# Side-chain replacements in a minibinder against an Imm33 domain-containing protein

The target was an immunity protein Imm33 domain-containing protein from Pseudomonadota.

Target sequence: MWPFKKKKEPWEEKFAALGPMVLASDQVMGPNRLPVGFAYRVKPNNPYDTGWIFQSGKESQSVLDDNPPKICPLNSFLKMDPTLSEITDKPVGSAWERDSGDAPWKEVFGFKQRR

Starting binder sequence: SKVNIGGFTMDKEKLIKSLEKQKKEVLDDIVDFAIEVAKSLSGEKIAKLIEETEKALDRQIVYFDSVIEEVKNDN

The two are predicted to dock like this:
Amino acid sequence: MWPFKKKKEPWEEKFAALGPMVLASDQVMGPNRLPVGFAYRVKPNNPYDTGWIFQSGKESQSVLDDNPPKICPLNSFLKMDPTLSEITDKPVGSAWERDSGDAPWKEVFGFKQRR
Amino acid sequence: SKVNIGGFTMDKEKLIKSLEKQKKEVLDDIVDFAIEVAKSLSGEKIAKLIEETEKALDRQIVYFDSVIEEVKNDN
């Protein structure tokens, strides 16, 4: 007897879709976005933090240092690029790279990160 | 002074200001969205909207403040 299950309103789905967050470089978030080409996962600090850091993989250190990162919902990235789902369930401490948005992900070992 | 967070090494004050600006923009966007939605709702639906808006705001505040605090305490 469930004839009265209430349909979710579009605004309810929008708030649910915010979900947990990633830290993203300017190159993957700015105008003319580059595909995510390097990603690594650090320990989450709270339930809304995925621990993911997304970068183009083409940034010099000076570009990273001069352009503040952005905080963005993981779901926004997955909507734009579903291939990120191939790595989003990977463990804390892992790092991943690919040569282009069309290339397969490969794990990077020995990468040291902190957040 | 400088801080390193997520592979980003930059002036601590600059990073905090950027994060505070982003926080304000995200919170304002959520409020603006809720106000626009409220124009077409009534009664109990408005009460539900308010509840969910408060949860969405709290989620963003917790995340942003956690990152900002990490930056402030980095040595």

All structures and changes in binding described here were predicted by computation, and none was measured.

Step 1. Ser66Asp replaced a serine in the binder's second helix that hydrogen-bonded to target Asn46. The predicted outcome was a more stable complex, and the variant became the running best. Asp66 kept the hydrogen bond and also lay against target Asn45, while binder Phe8 and Val67 gained contacts elsewhere. A carboxylate probably suited this target loop because asparagines offer hydrogen-bond donors.

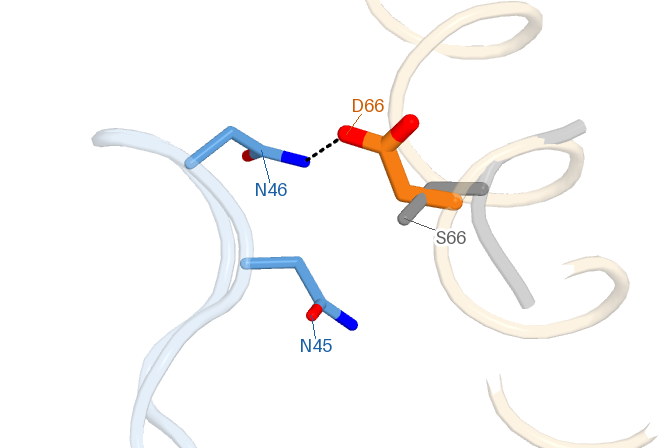
Ser66Asp beside target Asn45 and Asn46, with the old side chain in gray, the new one in orange and target residues in blue. Here and below, any dashes link polar atoms that lie close in one sampled model; the text follows the consensus of the predictions, so the two can differ.

Step 2. Lys48Glu and Tyr63Phe altered the second helix, where Lys48 had touched target Trp11 and Tyr63 had touched target Met21 and Tyr48. As modeled, the pair appeared to leave binding about the same and was not kept. Phe63 additionally reached target Asp49 and Ile71, but Glu48 sat near the like-charged target Glu9. Better packing and repulsion may have offset each other.

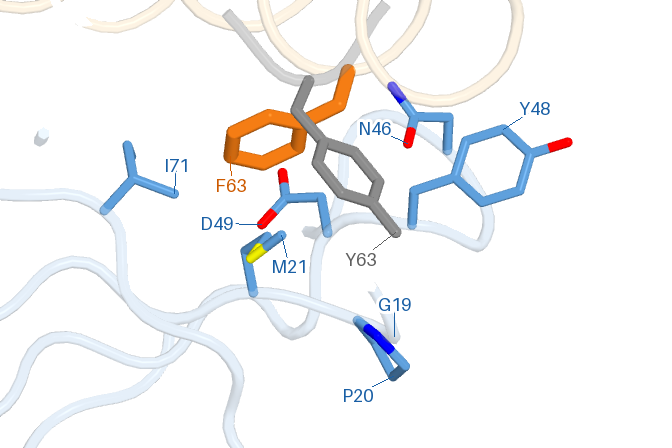
Tyr63Phe among target Met21, Tyr48, Asp49 and Ile71.

Step 3. Leu49Trp and Glu52Leu replaced second-helix residues that both rested against target Trp11, with Glu52 also meeting target Phe15. The model indicated greatly impaired binding, and the running best stood. The variant could not be placed reliably on the target. The bulky indole may have crowded the site, although neither replacement was tested alone.

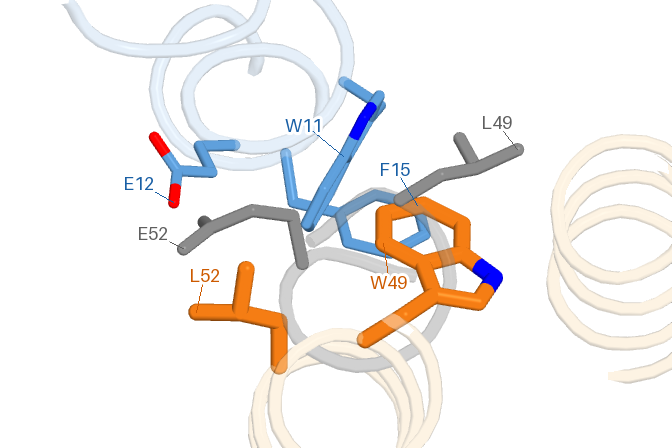
Leu49Trp and Glu52Leu near target Trp11, Glu12 and Phe15.

Step 4. Gly6Arg added a side chain to a binder loop residue whose backbone hydrogen-bonded to target Tyr40. The predicted stability of the complex was essentially unchanged, and the variant was set aside. Arg6 kept that bond, lay along target Leu23, Val42 and Ile53, and formed a salt bridge with target Asp49, while binder Phe8 changed partners. These contacts did not explain the absence of a gain.

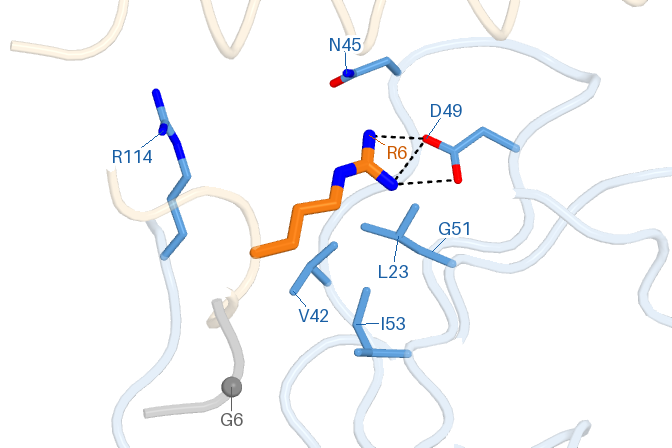
Gly6Arg near target Leu23, Val42, Asp49 and Ile53, with the old binder superimposed on the new pose.

Step 5. Phe33Glu, in the first helix, accompanied Lys48Leu and Glu70Leu in the second. Phe33 had touched target Trp11, Lys14 and Phe15, Lys48 had touched target Trp11, and Glu70 had made a hydrogen bond to target Asn45 and a salt bridge with target Arg115. The modeled combination appeared to impair binding and was dropped. Glu33 paired with target Lys14 but left Trp11, which binder Leu48 only grazed, and binder Leu70 made neither of the former polar links. These losses plausibly outweighed the new salt bridge.

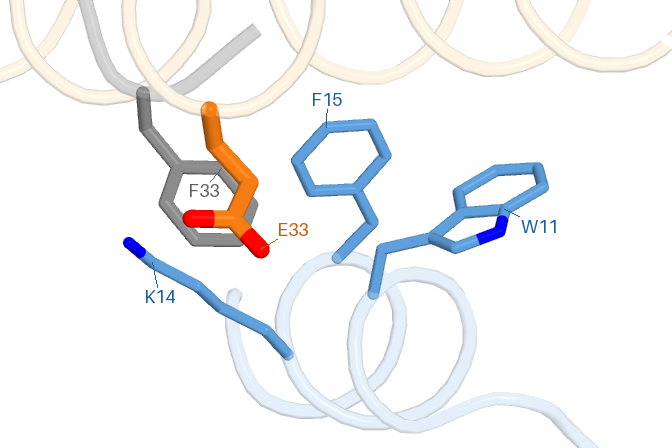
Phe33Glu beside target Trp11, Lys14 and Phe15.

Step 6. Ile5Glu, Glu52Ile and Thr53Ile were made together. Ile5, in the binder's first strand, had touched target Arg115; in its second helix, Glu52 had met target Trp11 and Phe15, and Thr53 had met the latter. The model returned much weaker binding, and the variant was discarded. With no dependable bound structure, the cause could not be assigned to any one replacement.

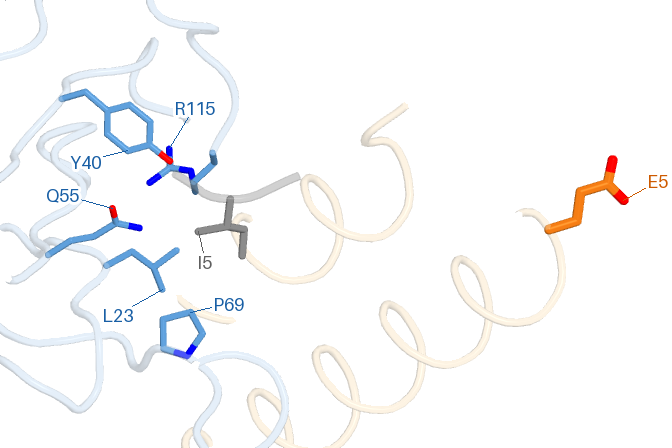
Ile5Glu near target Leu23, Tyr40 and Arg115, with the variant superimposed on the earlier design's pose.

Step 7. Val67Leu enlarged a second-helix residue in contact with target Ile71 and Arg115. The computed outcome was a strongly destabilized complex, so the running best was retained. No well-defined binding arrangement emerged. The longer side chain may have fitted poorly among its neighbors in this particular sequence.

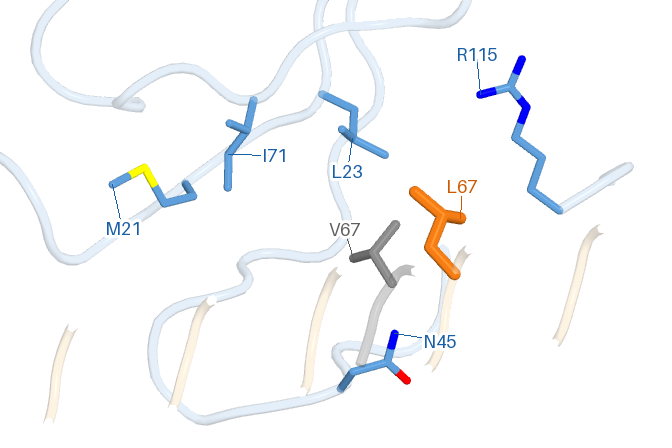
Val67Leu near target Leu23, Ile71 and Arg115.

Step 8. Ile46Leu changed a second-helix residue with no regular partner on the target, and Asp74Ala changed one near the binder's C terminus that formed a salt bridge with target Arg114. Modeled binding appeared largely unaffected, and neither was kept. Neither new side chain engaged the target consistently, and binder Val67 lost contact with target Arg115. The salt bridge probably contributed little, as is common near flexible chain ends.

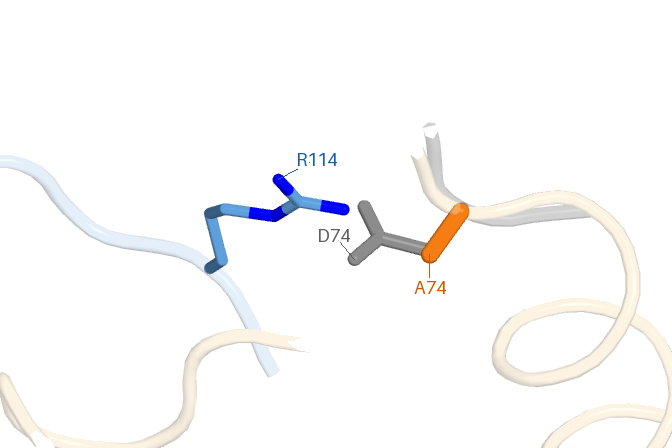
Asp74Ala beside target Arg114.

Step 9. Leu49Tyr and Glu70Met altered the second helix, where Leu49 had touched target Trp11 and Glu70 had made polar links to target Asn45 and Arg115. The model gave impaired binding, and the pair was rejected. Tyr49 reached both target Trp11 and Phe15, whereas Met70 merely rested against target Asn45. Loss of the polar links, as in step 5, was a plausible cause, as was added bulk at binder position 49.

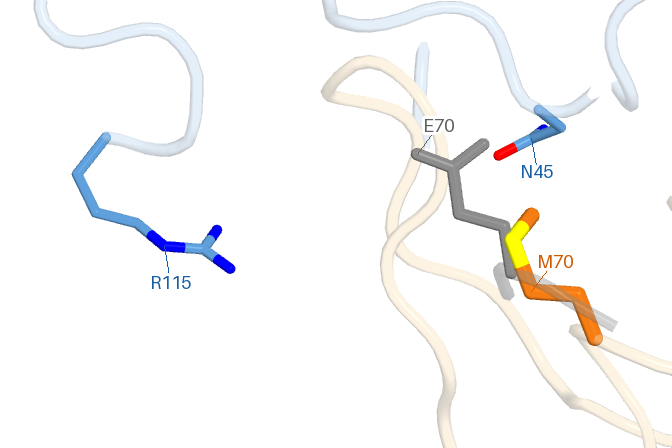
Glu70Met beside target Asn45 and Arg115.

Step 10. Asn4Gln, in the first strand, was paired with Gln22Trp, in the first helix. Asn4 had only brushed target Arg114 and Arg115, while Gln22 had lain against target Lys70 and Ile71 and hydrogen-bonded to the latter's backbone. The predicted outcome was a far less stable complex, and the variant was dropped. Its position on the target was uncertain. Exchanging a backbone-binding amide for a large ring seemed the likelier cause, though this step did not isolate it.

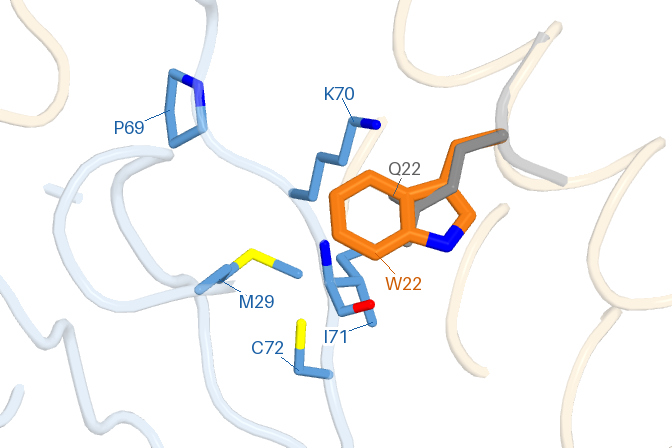
Gln22Trp near target Pro69, Lys70 and Ile71, with the variant overlaid on the earlier design's pose.

Step 11. Lys2Arg replaced a first-strand residue that had no lasting contact with the target. As modeled, it appeared to weaken binding, and the running best stood. Arg2 formed a salt bridge with target Asp65, while binder Phe8 lost contact with target Glu59 and Ser60. The contacts offered no clear explanation for the decline.

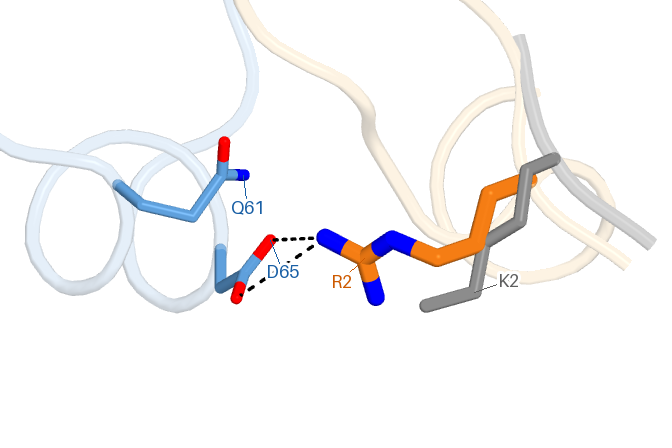
Lys2Arg near target Gln61 and Asp65.

Step 12. Lys48His changed a second-helix lysine lying against target Trp11. The model showed essentially unaltered binding, and the lysine was kept. His48 preserved the contact and added a hydrogen bond to target Glu12. That bond may have been worth little in competition with water.

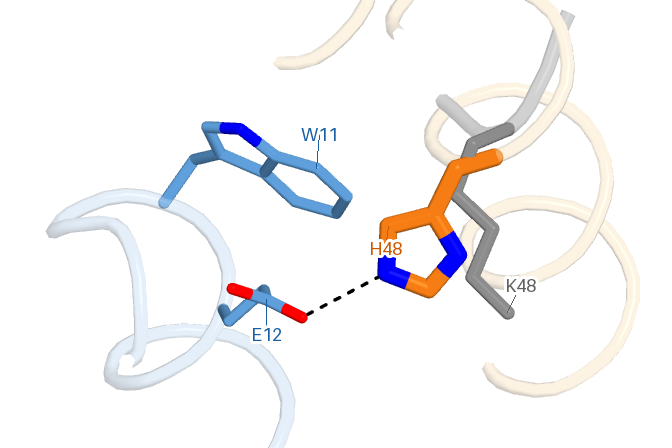
Lys48His beside target Trp11 and Glu12.

Step 13. Lys2Arg, Tyr63Phe and Val67Leu were combined. In the running best, Lys2 had no consistent partner, Tyr63 touched target Met21 and Tyr48, and Val67 touched target Ile71 and Arg115. The predicted outcome was a far more stable complex, and all three were carried forward. Phe63 added target Asp49 and Ile71 to its contacts, Leu67 switched to target Leu23, and Arg2 found no regular partner. Elsewhere, binder Lys14 gained a hydrogen bond to the backbone of target Asp66. Removing the hydroxyl at binder position 63 may have let the ring and the leucine, a helical turn apart, fit together. Steps 2, 7 and 11 had shown no gain, suggesting that the benefit belonged to the combination.

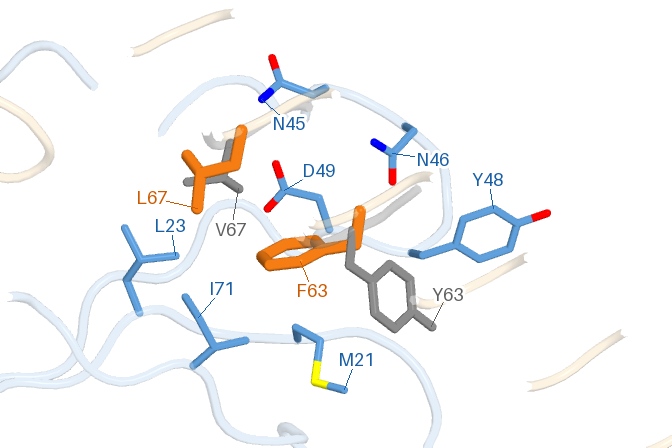
Tyr63Phe and Val67Leu among target Met21, Leu23, Tyr48, Asp49 and Ile71.

Step 14. Gln22Trp alone replaced the first-helix glutamine, which now hydrogen-bonded to the backbone of target Pro69 and Ile71 and touched target Lys70. The modeled replacement appeared to impair binding severely and was rejected. No trustworthy bound arrangement was obtained. An indole probably could neither fit this space nor reproduce the amide's paired donor and acceptor.

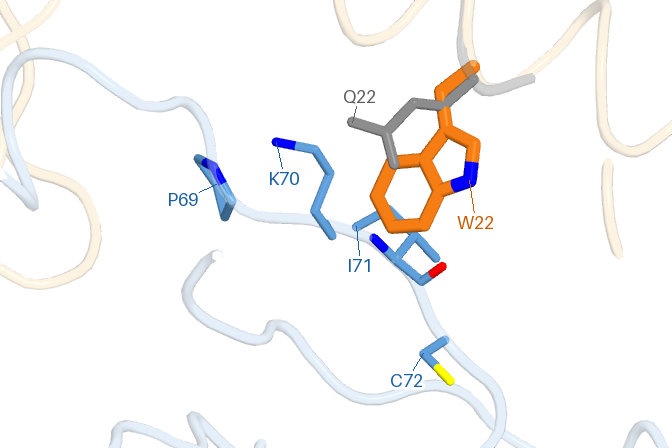
Gln22Trp beside target Pro69, Lys70, Ile71 and Cys72, with the variant overlaid on the earlier design's pose.

Step 15. Thr9Leu changed a second-strand residue in marginal contact with target Gln61 and Asp65. The model indicated about the same binding, and threonine was retained. Leu9 leaned against target Arg114 instead. This side chain was probably too peripheral for the exchange to matter.

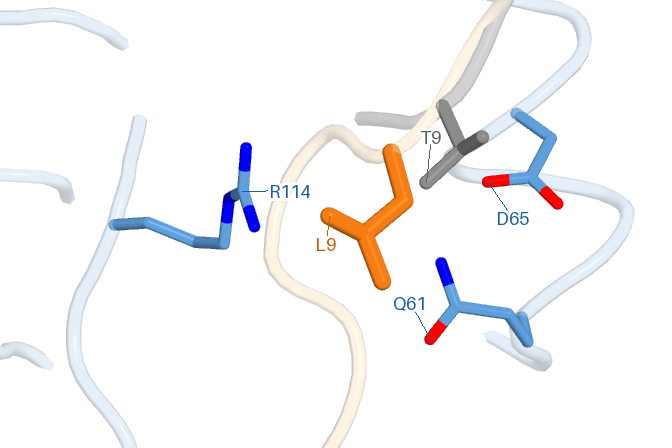
Thr9Leu near target Gln61, Asp65 and Arg114.

Step 16. Leu19Gln altered a first-helix residue touching target Ile71, and Asp74Pro replaced the binder's salt-bridge partner for target Arg114. The computed outcome was a complex of similar stability, and the pair was not adopted. Gln19 only skimmed target Ile71, against which binder Gln22 now rested, perhaps in compensation. Binder Pro74 had no regular partner, and binder Glu70 lost its hydrogen bond to target Asn45. As in step 8, the terminal salt bridge seemed dispensable.

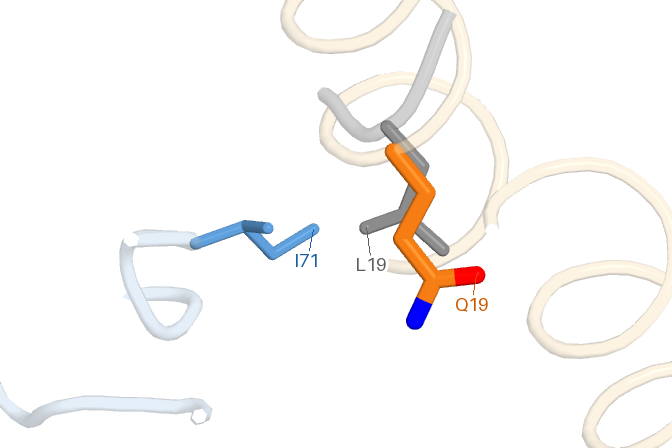
Leu19Gln beside target Ile71.

Step 17. Glu52Asp and Leu67Ile altered the second helix, where Glu52 had touched target Trp11 and Phe15 and Leu67 had touched target Leu23. The model gave weaker binding, and the running best stood. Asp52 kept both contacts and hydrogen-bonded to target Trp11, but sat near the like-charged target Glu12. Ile67 exchanged target Leu23 for Arg115, and binder Asp29 gained a salt bridge with target Lys14. Charge repulsion, the lost hydrophobic contact or both may have been responsible.

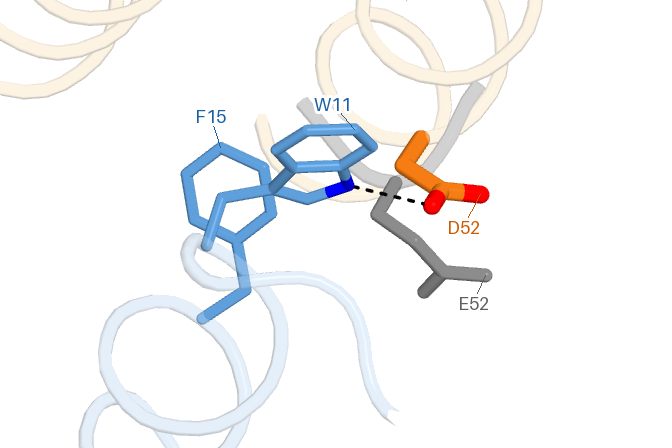
Glu52Asp beside target Trp11 and Phe15.

Step 18. Gly6Arg was combined with Phe33Tyr. The binder's loop glycine had made a backbone hydrogen bond to target Tyr40, and its first-helix phenylalanine had touched target Trp11, Lys14 and Phe15. As modeled, the pair appeared to enhance binding, and the variant became the running best. Both residues kept those contacts, and Arg6 again added target Leu23, Val42 and Ile53 and a salt bridge with target Asp49. The arginine's contacts may have helped, but it had made little difference in step 4, so the tyrosine or the replacements from step 13 could also have mattered.

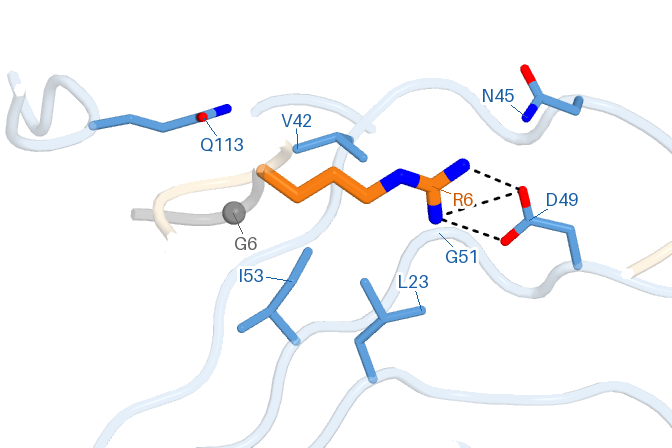
Gly6Arg among target Leu23, Val42, Asp49 and Ile53.

The best design overall came from step 18 and was predicted to bind far better than the starting binder. It carried Lys2Arg, Gly6Arg, Phe33Tyr, Tyr63Phe, Ser66Asp and Val67Leu, and its interface was modeled with confidence.

Final binder sequence: SRVNIRGFTMDKEKLIKSLEKQKKEVLDDIVDYAIEVAKSLSGEKIAKLIEETEKALDRQIVFFDDLIEEVKNDN

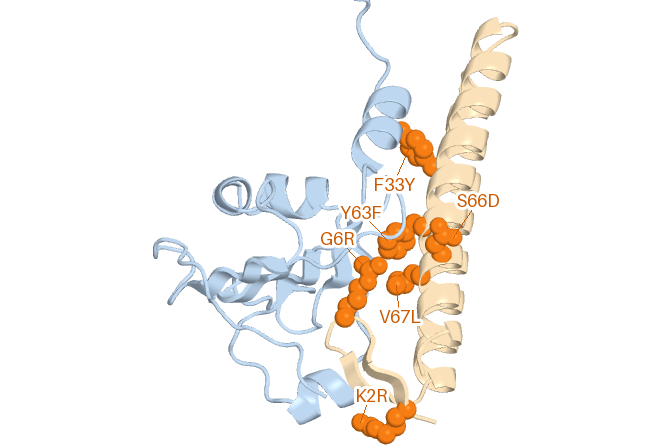
The whole final complex, with the target in pale blue, the binder in pale orange and side chains that differ from the start as orange spheres.

Around target Met21, Leu23, Tyr48 and Ile71, the predictions favored a matched hydrophobic pair, binder Phe63 and Leu67, which improved the design when introduced together alongside Arg2. Nearby they favored binder Arg6, in company with Tyr33, with its aliphatic stem against hydrophobic target residues and its charge at target Asp49. Polar parts of the target called for polar partners: binder Gln22 for the backbone of target Pro69 and Ile71, and binder Asp66, probably with Glu70, for the loop bearing target Asn45 and Asn46. Target Trp11 and Phe15 were best covered by an aromatic residue at binder position 33 together with binder Leu49, Glu52 and Thr53, although that evidence came from combined replacements.

The predictions disfavored tryptophan at binder position 22, and either Leu67 or Arg2 introduced alone. They also went against combinations that put a large aromatic at binder position 49, an acid at 33, a shorter or nonpolar residue at 52, or a nonpolar residue at 70. Binder positions 9, 19, 46 and 74 tolerated the replacements tried, and position 48 accepted histidine, all without a predicted gain in binding.